The target is a bacterial adenylate kinase: MNLILFGPPGVGKGTQATRLKERFNLLHLSTGEALRQEVKNQTPLGLKAKAAMDKGELVSDDIVVGIVVNAIGNLSDKAGVMLDGFPRNIPQAERLDKMMSENGIHIDHVVSLEADREIILKRLSGRRFCDHCGKDYNIYFSPPKVKGECDHCDGGRLVLRADDNEKVHLDRLNVYERQTEPLKQYYANQGLLRPINGMAAVEEVFSEISKIIG

The starting binder is a nanobody of 124 residues: QVQLQESGGGLVQAGGSLRLSCAASGRTSIIGIMGWFRQAPGKEREFVATVIWSTGTAVYADFVKGRFTLSRDNAKNMVYLQMNSLKPEDTAVYYCGAGDVPYPTDDESNYDYWGQGTQVTVSS

Modelled complex:
């Protein structure tokens, strides 16, 4: 069983991926890790990728897609793969479909965790933590009893993480939407898209996905 | 989780030089590539140059090869784009981008994190 998992930053995609991997015995496949393994094992595609990188050249989509297809075709003790962060554009999706078909494999489901843009921005931009004990809060969804103060320790103040910036989160959402909307349509046209309400509780989201793919 | 901030843009006459900087902060350990794209008004964003973070090897678009040099400072989480022999057609907003893939690509879809952009204007 081979899945693609879509979801904007902040929707809880990583939590769902971990649970789906365990429940359905899936390989959570990263293109970066697949590439490193091909290079380490000195496969034909790994050698081509390494040669390009050593020469200061781009690594082609044909090489990257081929590495992904090899990883899917060489599973020994997994029931399939879960692709996360790949494909990233229509040309990659088309090449993936072609190469998978040539190897007698296919994508079974494209699970898309749907979320309201405004709610995702609040999830990301509302994050705070106690500067004393490190307890996490969200000023919109899990606020402290007293604004700016930690519920857990005396004198702890709620601060932003250094890497939390609303502009950065907005830019990431814009990139995600621009990249992913065409891909959703591409897979919907094939009858593979499975939209899931990503705004529900973690257990309910997992249950909904499991019903669709189980 | 990665924040990018560009600096160094401005107005320069044709034939001149500028040096763009991009600082990465946050979870910088996930960066596999970091580089530059540009966008002129009414045009699509186009690849300029990128560096493989682990090795420092830079890859360039053909139209800037020999004129632009990309370098990184791993300790400071910075990349620098030295732009020499600037032409009016280099006028654009320059965006710093970073992605977690460990291979160089000119496809903006592999860059998940972006800066705000810095304007470069080259007068004739």
């Amino acid at each position: 069983m081979n899945l693609i998992l879509f979801g904007p930053p902040g929707v809880g995609k990583g939590t769902q991926a971990t649970r789906l991997k365990e429940r359905f015995n899936l390989l959570h496949l990263s293109t970066g890790e697949a590439l490193r393994q091909e290079v380490k094992n000195q496969t034909p595609l790994g050698l081509k990728a390494k040669a390009a990188m050593d020469k200061g050249e781009l690594v082609s989509d044909d090489i990257v897609v081929g590495i992904v297809v090899n990883a899917i075709g060489n599973l020994s003790d997994k029931a399939g793969v879960m692709l996360d962060g790949f494909p990233r554009n229509i040309p990659q999706a088309e090449r993936l479909d072609k190469m998978m078909s040539e190897n007698g494999i296919h994508i079974d489901h494209v699970v898309s965790l749907e979320a309201d843009r405004e709610i995702i921005l609040k999830r990301l931009s509302g994050r705070r933590f106690c500067d004393h004990c490190g307890k996490d809060y969200n000023i919109y969804f899990s606020p402290p009893k007293v604004k700016g103060e930690c519920d857990h320790c005396d004198g702890g103040r709620l601060v932003l993480r250094a890497d939390d910036n609303e502009k950065v989160h907005l830019d990431r959402l814009n990139v995600y939407e621009r990249q992913t909307e065409p891909l959703k349509q591409y897979y919907a046209n094939q009858g593979l898209l499975r939209p899931i309400n990503g705004m529900a509780a973690v257990e309910e989201v997992f249950s909904e996905i499991s019903k669709i793919i189980g | 989780q990665v924040q990018l901030q560009e600096s160094g843009g401005g107005l320069v006459q044709a034939g001149g030089s500028l040096r763009l900087s991009c600082a990465a902060s946050g979870r910088t350990s996930i960066i596999g590539i970091m580089g530059w794209f540009r966008q002129a008004p009414g045009k699509e964003r186009e690849f300029v140059a990128t560096v493989i973070w682990s090795t420092g090897t830079a890859v360039y678009a053909d139209f800037v090869k020999g004129r632009f040099t990309l370098s990184r400072d791993n300790a400071k989480n910075m990349v620098y784009l030295q732009m020499n022999s600037l032409k009016p057609e280099d006028t654009a907003v320059y965006y710093c981008g970073a992605g977690d893939v460990p291979y160089p690509t000119d496809d903006e879809s592999n860059y998940d994190y972006w800066g705000q952009g810095t304007q470069v204007t080259v007068s004739s």

Numbering runs sequentially along each chain, without an antibody scheme. The site combines a hydrophobic patch (target L35, M53, L58, V59 and V64) with a polar region (target D61, R88, N89, Q92 and Q179). The binder's CDR3 loop reaches across both, while CDR2 rests against target M53 and G56 to L58. All structures and binding outcomes here come from computation, and none from measurement. Each round edits the current lead, which at first is the starting nanobody.

Round 1. What happens with E to W at position 108 and S to Q at position 109, both in CDR3?

Result: The pair is disfavored by the calculation. W108 touches target V175 and R178 but gives up the salt bridge that E108 makes with R178. Q109 keeps a backbone hydrogen bond to target R88 and adds one to Q179, but loses serine's packing against both. Either edit could be responsible, and neither is kept.

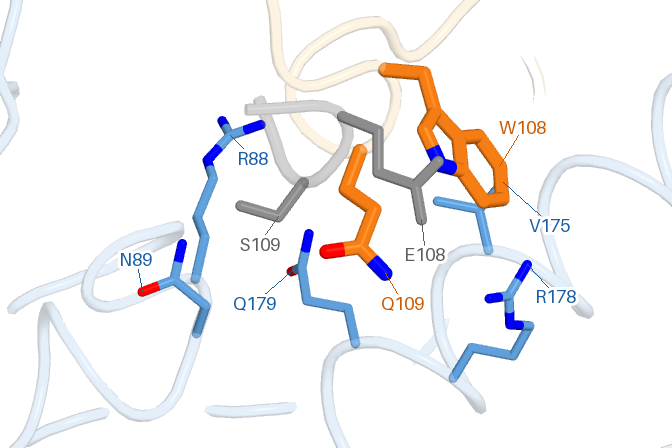
The edits at 108 (E to W) and 109 (S to Q) are shown near target R88, V175, R178 and Q179, with old side chains gray, new ones orange and target residues blue. In every panel, a dashed line is a polar contact in that particular model; the text counts only contacts that most of the models share.

Round 2. How does CDR3 fare with P to W at position 102 and D to Y at position 107?

Result: These edits are expected to reduce affinity and are dropped. Binder P102 touches target G32 and R36; tryptophan also reaches L35, V39 and M53 and hydrogen-bonds to the G32 backbone. Y107 replaces a like-charge approach to target D61 with a hydrogen bond, though it loses the one to N89. The contacts look richer overall and do not explain the decline.

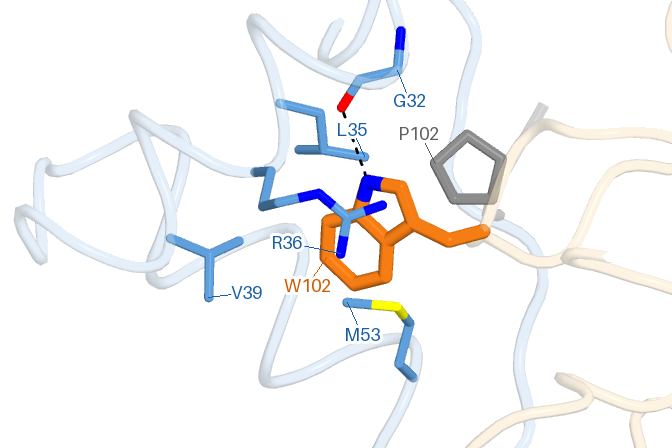
P to W at position 102 is shown with target G32, L35, R36, V39 and M53.

Round 3. What does S to Q at position 109 do alone?

Result: The calculation disfavors it, so the current lead stands. Both residues lie against target R88 and Q179 and make a backbone hydrogen bond to R88. The contacts offer no explanation, though the longer side chain may be harder to accommodate. This edit could account for at least part of round 1.

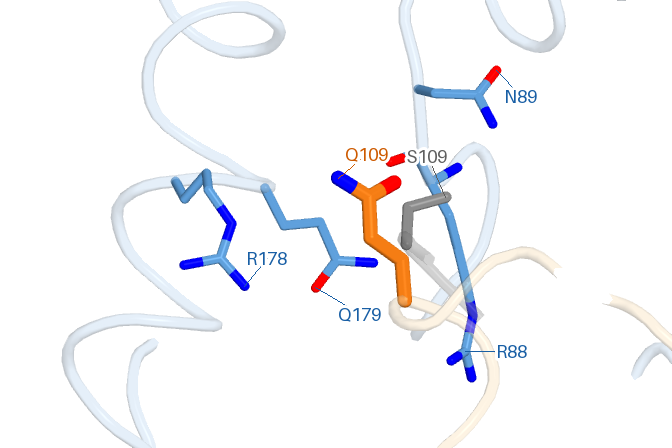
S to Q at position 109 appears beside target R88, N89, R178 and Q179.

Round 4. What follows from Y to F at position 103 and P to I at position 104, in CDR3?

Result: A large drop in affinity is predicted, and the edits are discarded. In the current lead, Y103 nestles against target L35, V59 and V64, while P104 meets target M53 and L58 and forms a backbone-to-backbone hydrogen bond with target V59. The variant cannot be placed reliably on the target. Disruption at the hydrophobic patch is plausible, but the two edits cannot be separated.

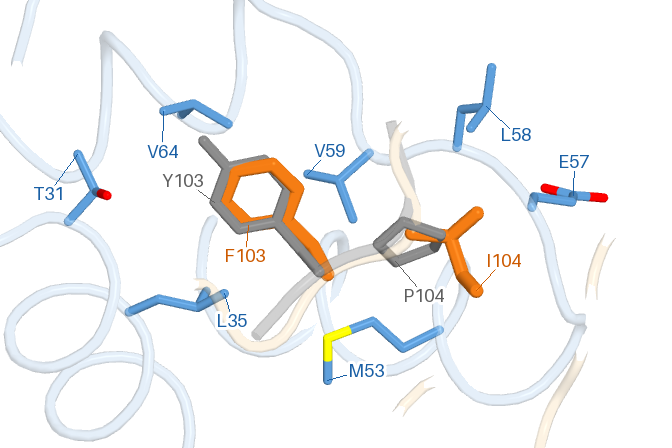
The edits at 103 (Y to F) and 104 (P to I) are drawn with target L35, M53, L58, V59 and V64.

Round 5. What is the effect of E to P at position 108 with S to G at position 109?

Result: Predicted affinity is essentially unchanged, and the current lead stays. P108 loses the salt bridge to target R178 and makes no lasting contact. G109 has backbone hydrogen bonds to target R88 and Q179, and binder framework residue F47 gains contact with target L58. The salt bridge seems dispensable, unless the other changes offset its loss.

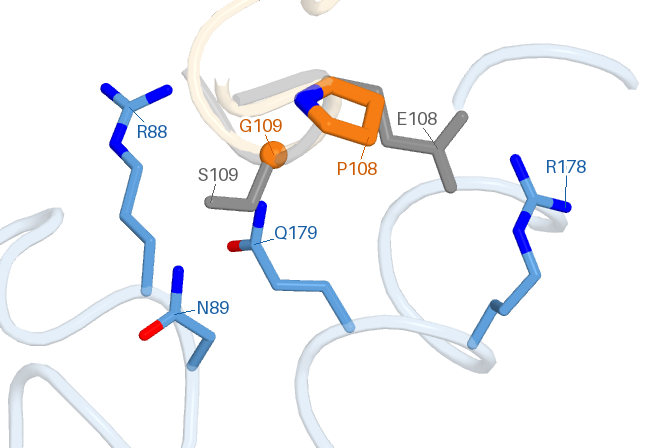
The edits at 108 (E to P) and 109 (S to G) appear with target R88, N89, R178 and Q179.

Round 6. How does I to S at position 30, in CDR1, affect the design?

Result: The edit is favored by the calculation and enters the current lead. Neither residue touches the target consistently. Binder F47 gains contact with target L58, but it also does so in round 5 without net benefit. The contacts leave the gain unexplained; an indirect effect on loop shape is possible.

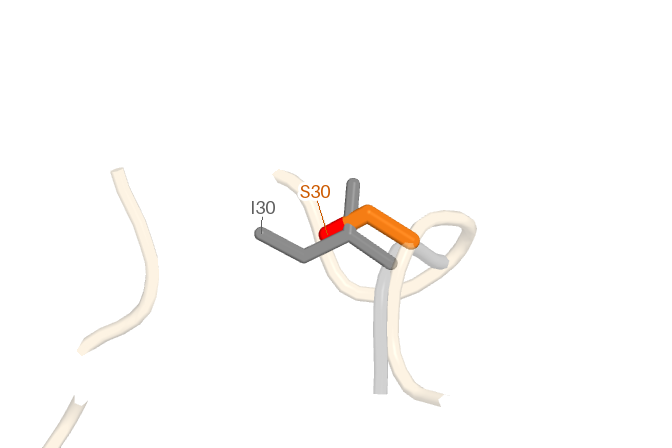
I to S at position 30 is shown with no target residue near enough to draw.

Round 7. What comes of P to F at position 104?

Result: The calculation strongly disfavors it, and proline stays. No dependable binding arrangement emerges to replace P104's contacts with target M53, L58 and V59. Proline's compact ring may both fit the patch and hold the backbone in place for its hydrogen bond, which would also fit round 4.

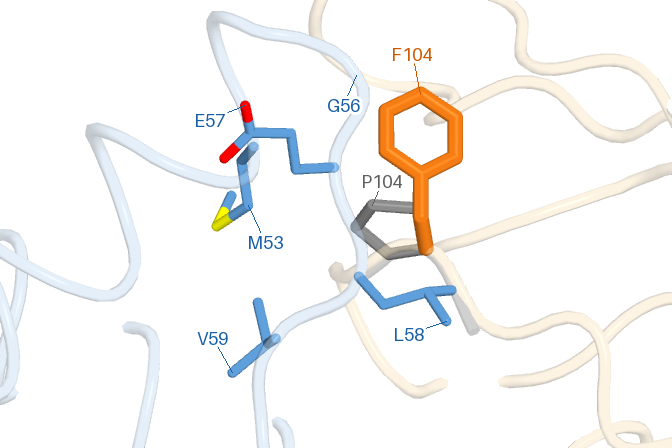
P to F at position 104 is drawn beside target M53 and G56 to V59.

Round 8. What about Y to M at position 103 with D to L at position 106, in CDR3?

Result: This pair is expected to reduce affinity sharply and is set aside. Y103 normally lies against target L35, V59 and V64, and D106 against target L58; the variant's placement is too uncertain to read contacts from. Flexible methionine may substitute poorly for an aromatic ring, but the edit at 106 could also matter.

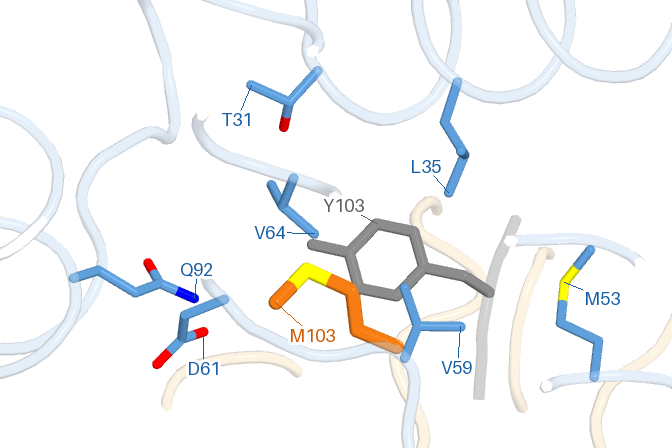
Y to M at position 103 is shown among target residues including T31, L35, V59 and V64.

Round 9. How do D to E at position 100 and S to D at position 109, both in CDR3, play out?

Result: They are expected to enhance affinity, and both are carried forward. D100 has a salt bridge with target R88, whereas E100 has no persistent contact. D109 retains the backbone hydrogen bonds to target R88 and Q179, shifts its packing from Q179 to N89, and hydrogen-bonds to N89. A short acidic side chain plausibly suits this arginine and amide neighborhood, although neither edit is tested alone.

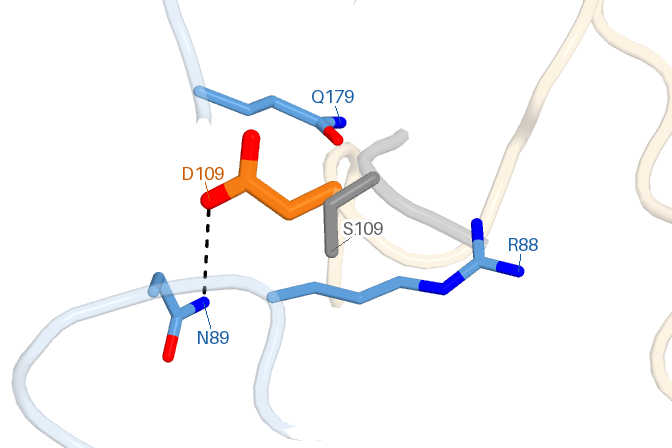
S to D at position 109 appears with target R88, N89 and Q179.

Round 10. What happens with V to Y at position 59, in CDR2, and P to I at position 104?

Result: The combination is heavily disfavored by the calculation and is not kept. In the current lead, binder V59 rests on target G56, E57 and L58, and P104 on target M53, L58 and V59. The variant yields no trustworthy complex. Given round 7, losing proline may be enough, so little can be concluded about the tyrosine.

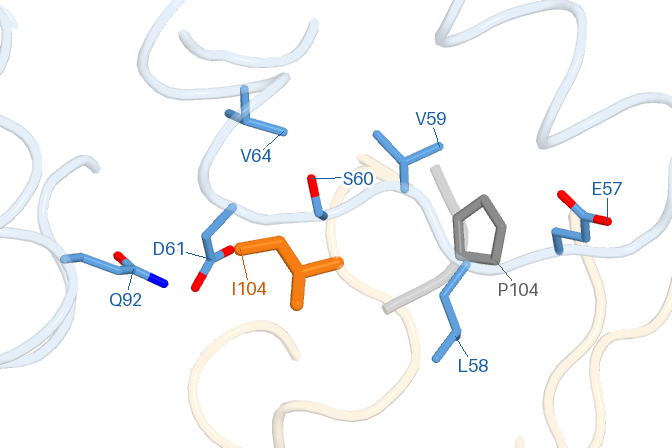
P to I at position 104 is shown near target E57, L58, V59 and V64, with the variant laid onto the earlier design's pose.

Round 11. What does D to W at position 109 do?

Result: Predicted affinity falls steeply, so aspartate remains. W109 presses against target R88 and Q179 but loses the backbone hydrogen bonds to both, along with the hydrogen bond to N89. Binder P102 gains contact with target R36. The bulky ring probably keeps the loop from making its polar contacts.

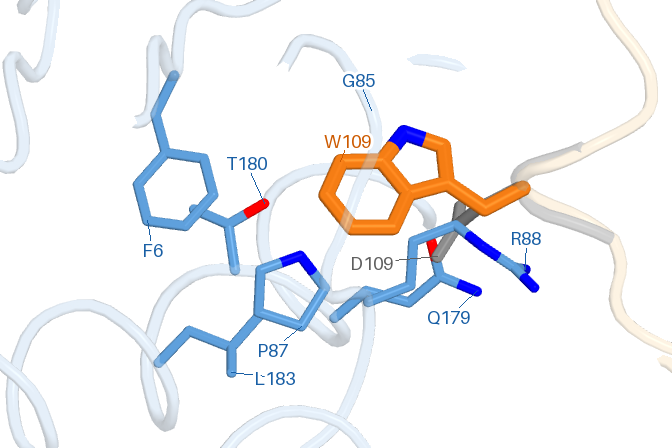
D to W at position 109 is shown near target F6, P87, R88 and Q179, with the old binder laid onto the new pose.

Round 12. What is the effect of V to P at position 59 with D to N at position 107?

Result: The calculation favors the pair, which joins the current lead. Binder P59 touches target G56, E57 and L58, as valine does. N107 hydrogen-bonds to target D61 and N89, where D107 bonds to N89 and Q92 and sits close to the negative D61. Binder N110 also gains a hydrogen bond to D61, while P104 loses packing against target V59. Relief of charge repulsion is a likely contributor, though proline's share is unknown.

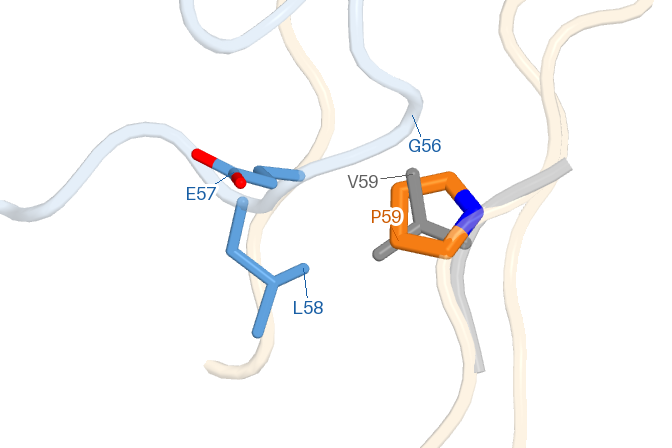
V to P at position 59 is drawn with target G56, E57 and L58.

Round 13. How does CDR3 fare with N to W at position 110 and D to Y at position 112?

Result: The edits are expected to reduce affinity greatly, and neither is retained. W110 trades hydrogen bonds with target D61 and Q92 for packing against T31, F86, R88 and Q92. Y112 touches and hydrogen-bonds to target R88 but cannot form aspartate's salt bridge. Binder D109 shifts its packing from target N89 to Q179, and binder Y113 meets target R172. Added aromatic surface apparently cannot repay the lost polar pairings.

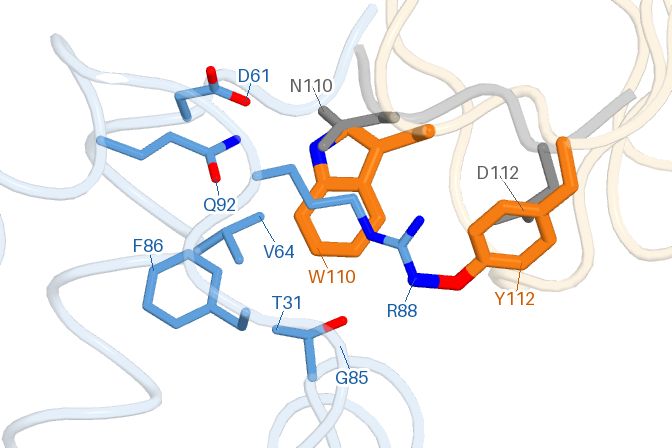
The edits at 110 (N to W) and 112 (D to Y) appear with target T31, D61, F86, R88 and Q92.

Round 14. What follows from P to Y at position 59 and P to V at position 104?

Result: The variant is strongly disfavored by the calculation and is dropped. The two prolines cover target M53 and G56 to L58, with P104 hydrogen-bonded to the target V59 backbone; without them, the binding geometry is unresolved. Even a small hydrophobic residue may be unable to stand in for P104, though the edit at 59 clouds that inference.

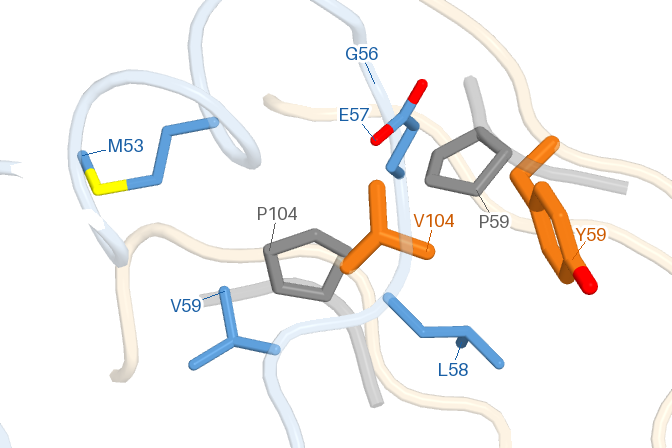
The edits at 59 (P to Y) and 104 (P to V) are shown with target M53 and G56 to V59.

Round 15. What comes of V to P at position 101 and D to L at position 109, in CDR3?

Result: Much weaker binding is predicted, and the current lead stands. Binder V101 only grazes target T31, whereas D109 hydrogen-bonds to target R88, N89 and Q179. The variant's contacts cannot be assigned reliably. Leucine's side chain cannot hydrogen-bond to N89, and a new proline could bend the loop, so either may contribute.

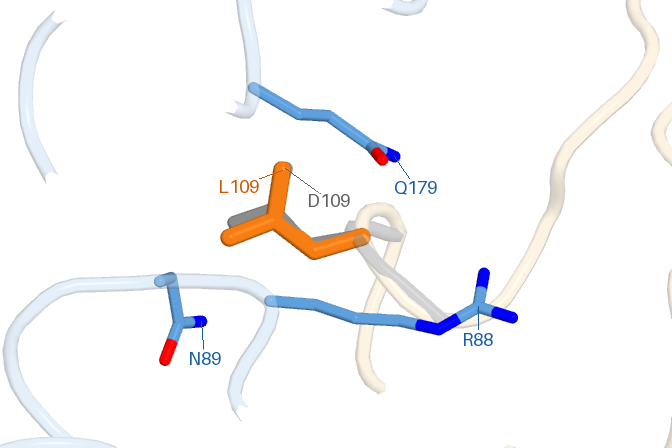
D to L at position 109 is shown near target R88, N89 and Q179, with the variant laid onto the earlier design's pose.

The best design overall is the one from round 12, which the calculation strongly favors over the start. It carries I to S at position 30, V to P at 59, D to E at 100, D to N at 107 and S to D at 109.

Its sequence is: QVQLQESGGGLVQAGGSLRLSCAASGRTSSIGIMGWFRQAPGKEREFVATVIWSTGTAPYADFVKGRFTLSRDNAKNMVYLQMNSLKPEDTAVYYCGAGEVPYPTDNEDNYDYWGQGTQVTVSS

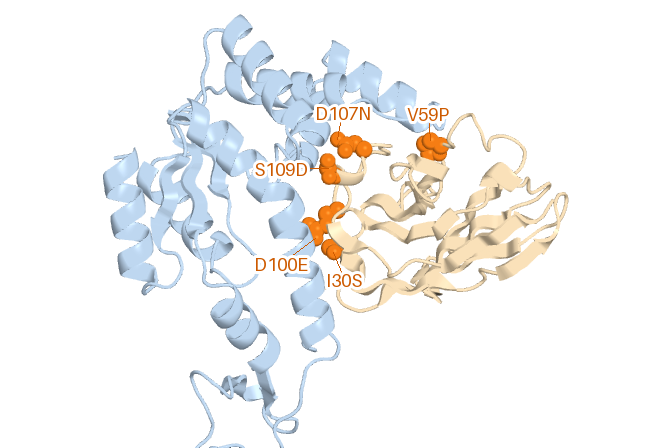
The whole final complex shows the target in pale blue and the binder in pale orange, with side chains that differ from the start as orange spheres.

At this target's hydrophobic patch, the predictions favor keeping binder Y103 against target T31, L35, V59 and V64, and binder P104 against target M53 and L58, with its backbone bonded to target V59. The case for proline is firmer, since Y103 is never edited alone. Binder F47, I52, P59 and D106 add contacts around target M53 and G56 to L58.

In the polar region, the predictions favor short side chains with matching partners: neutral N107 and N110 beside target D61, D109 bonded to target R88, N89 and Q179, and D112 paired with target R88. Most of this evidence comes from paired edits. Away from the interface, serine is favored over isoleucine at binder position 30, for reasons the contacts do not reveal.

The predictions argue against replacing P104, putting long or bulky side chains at 109, and exchanging the polar residues at 107, 110 and 112 for aromatic ones, even when doing so adds contacts.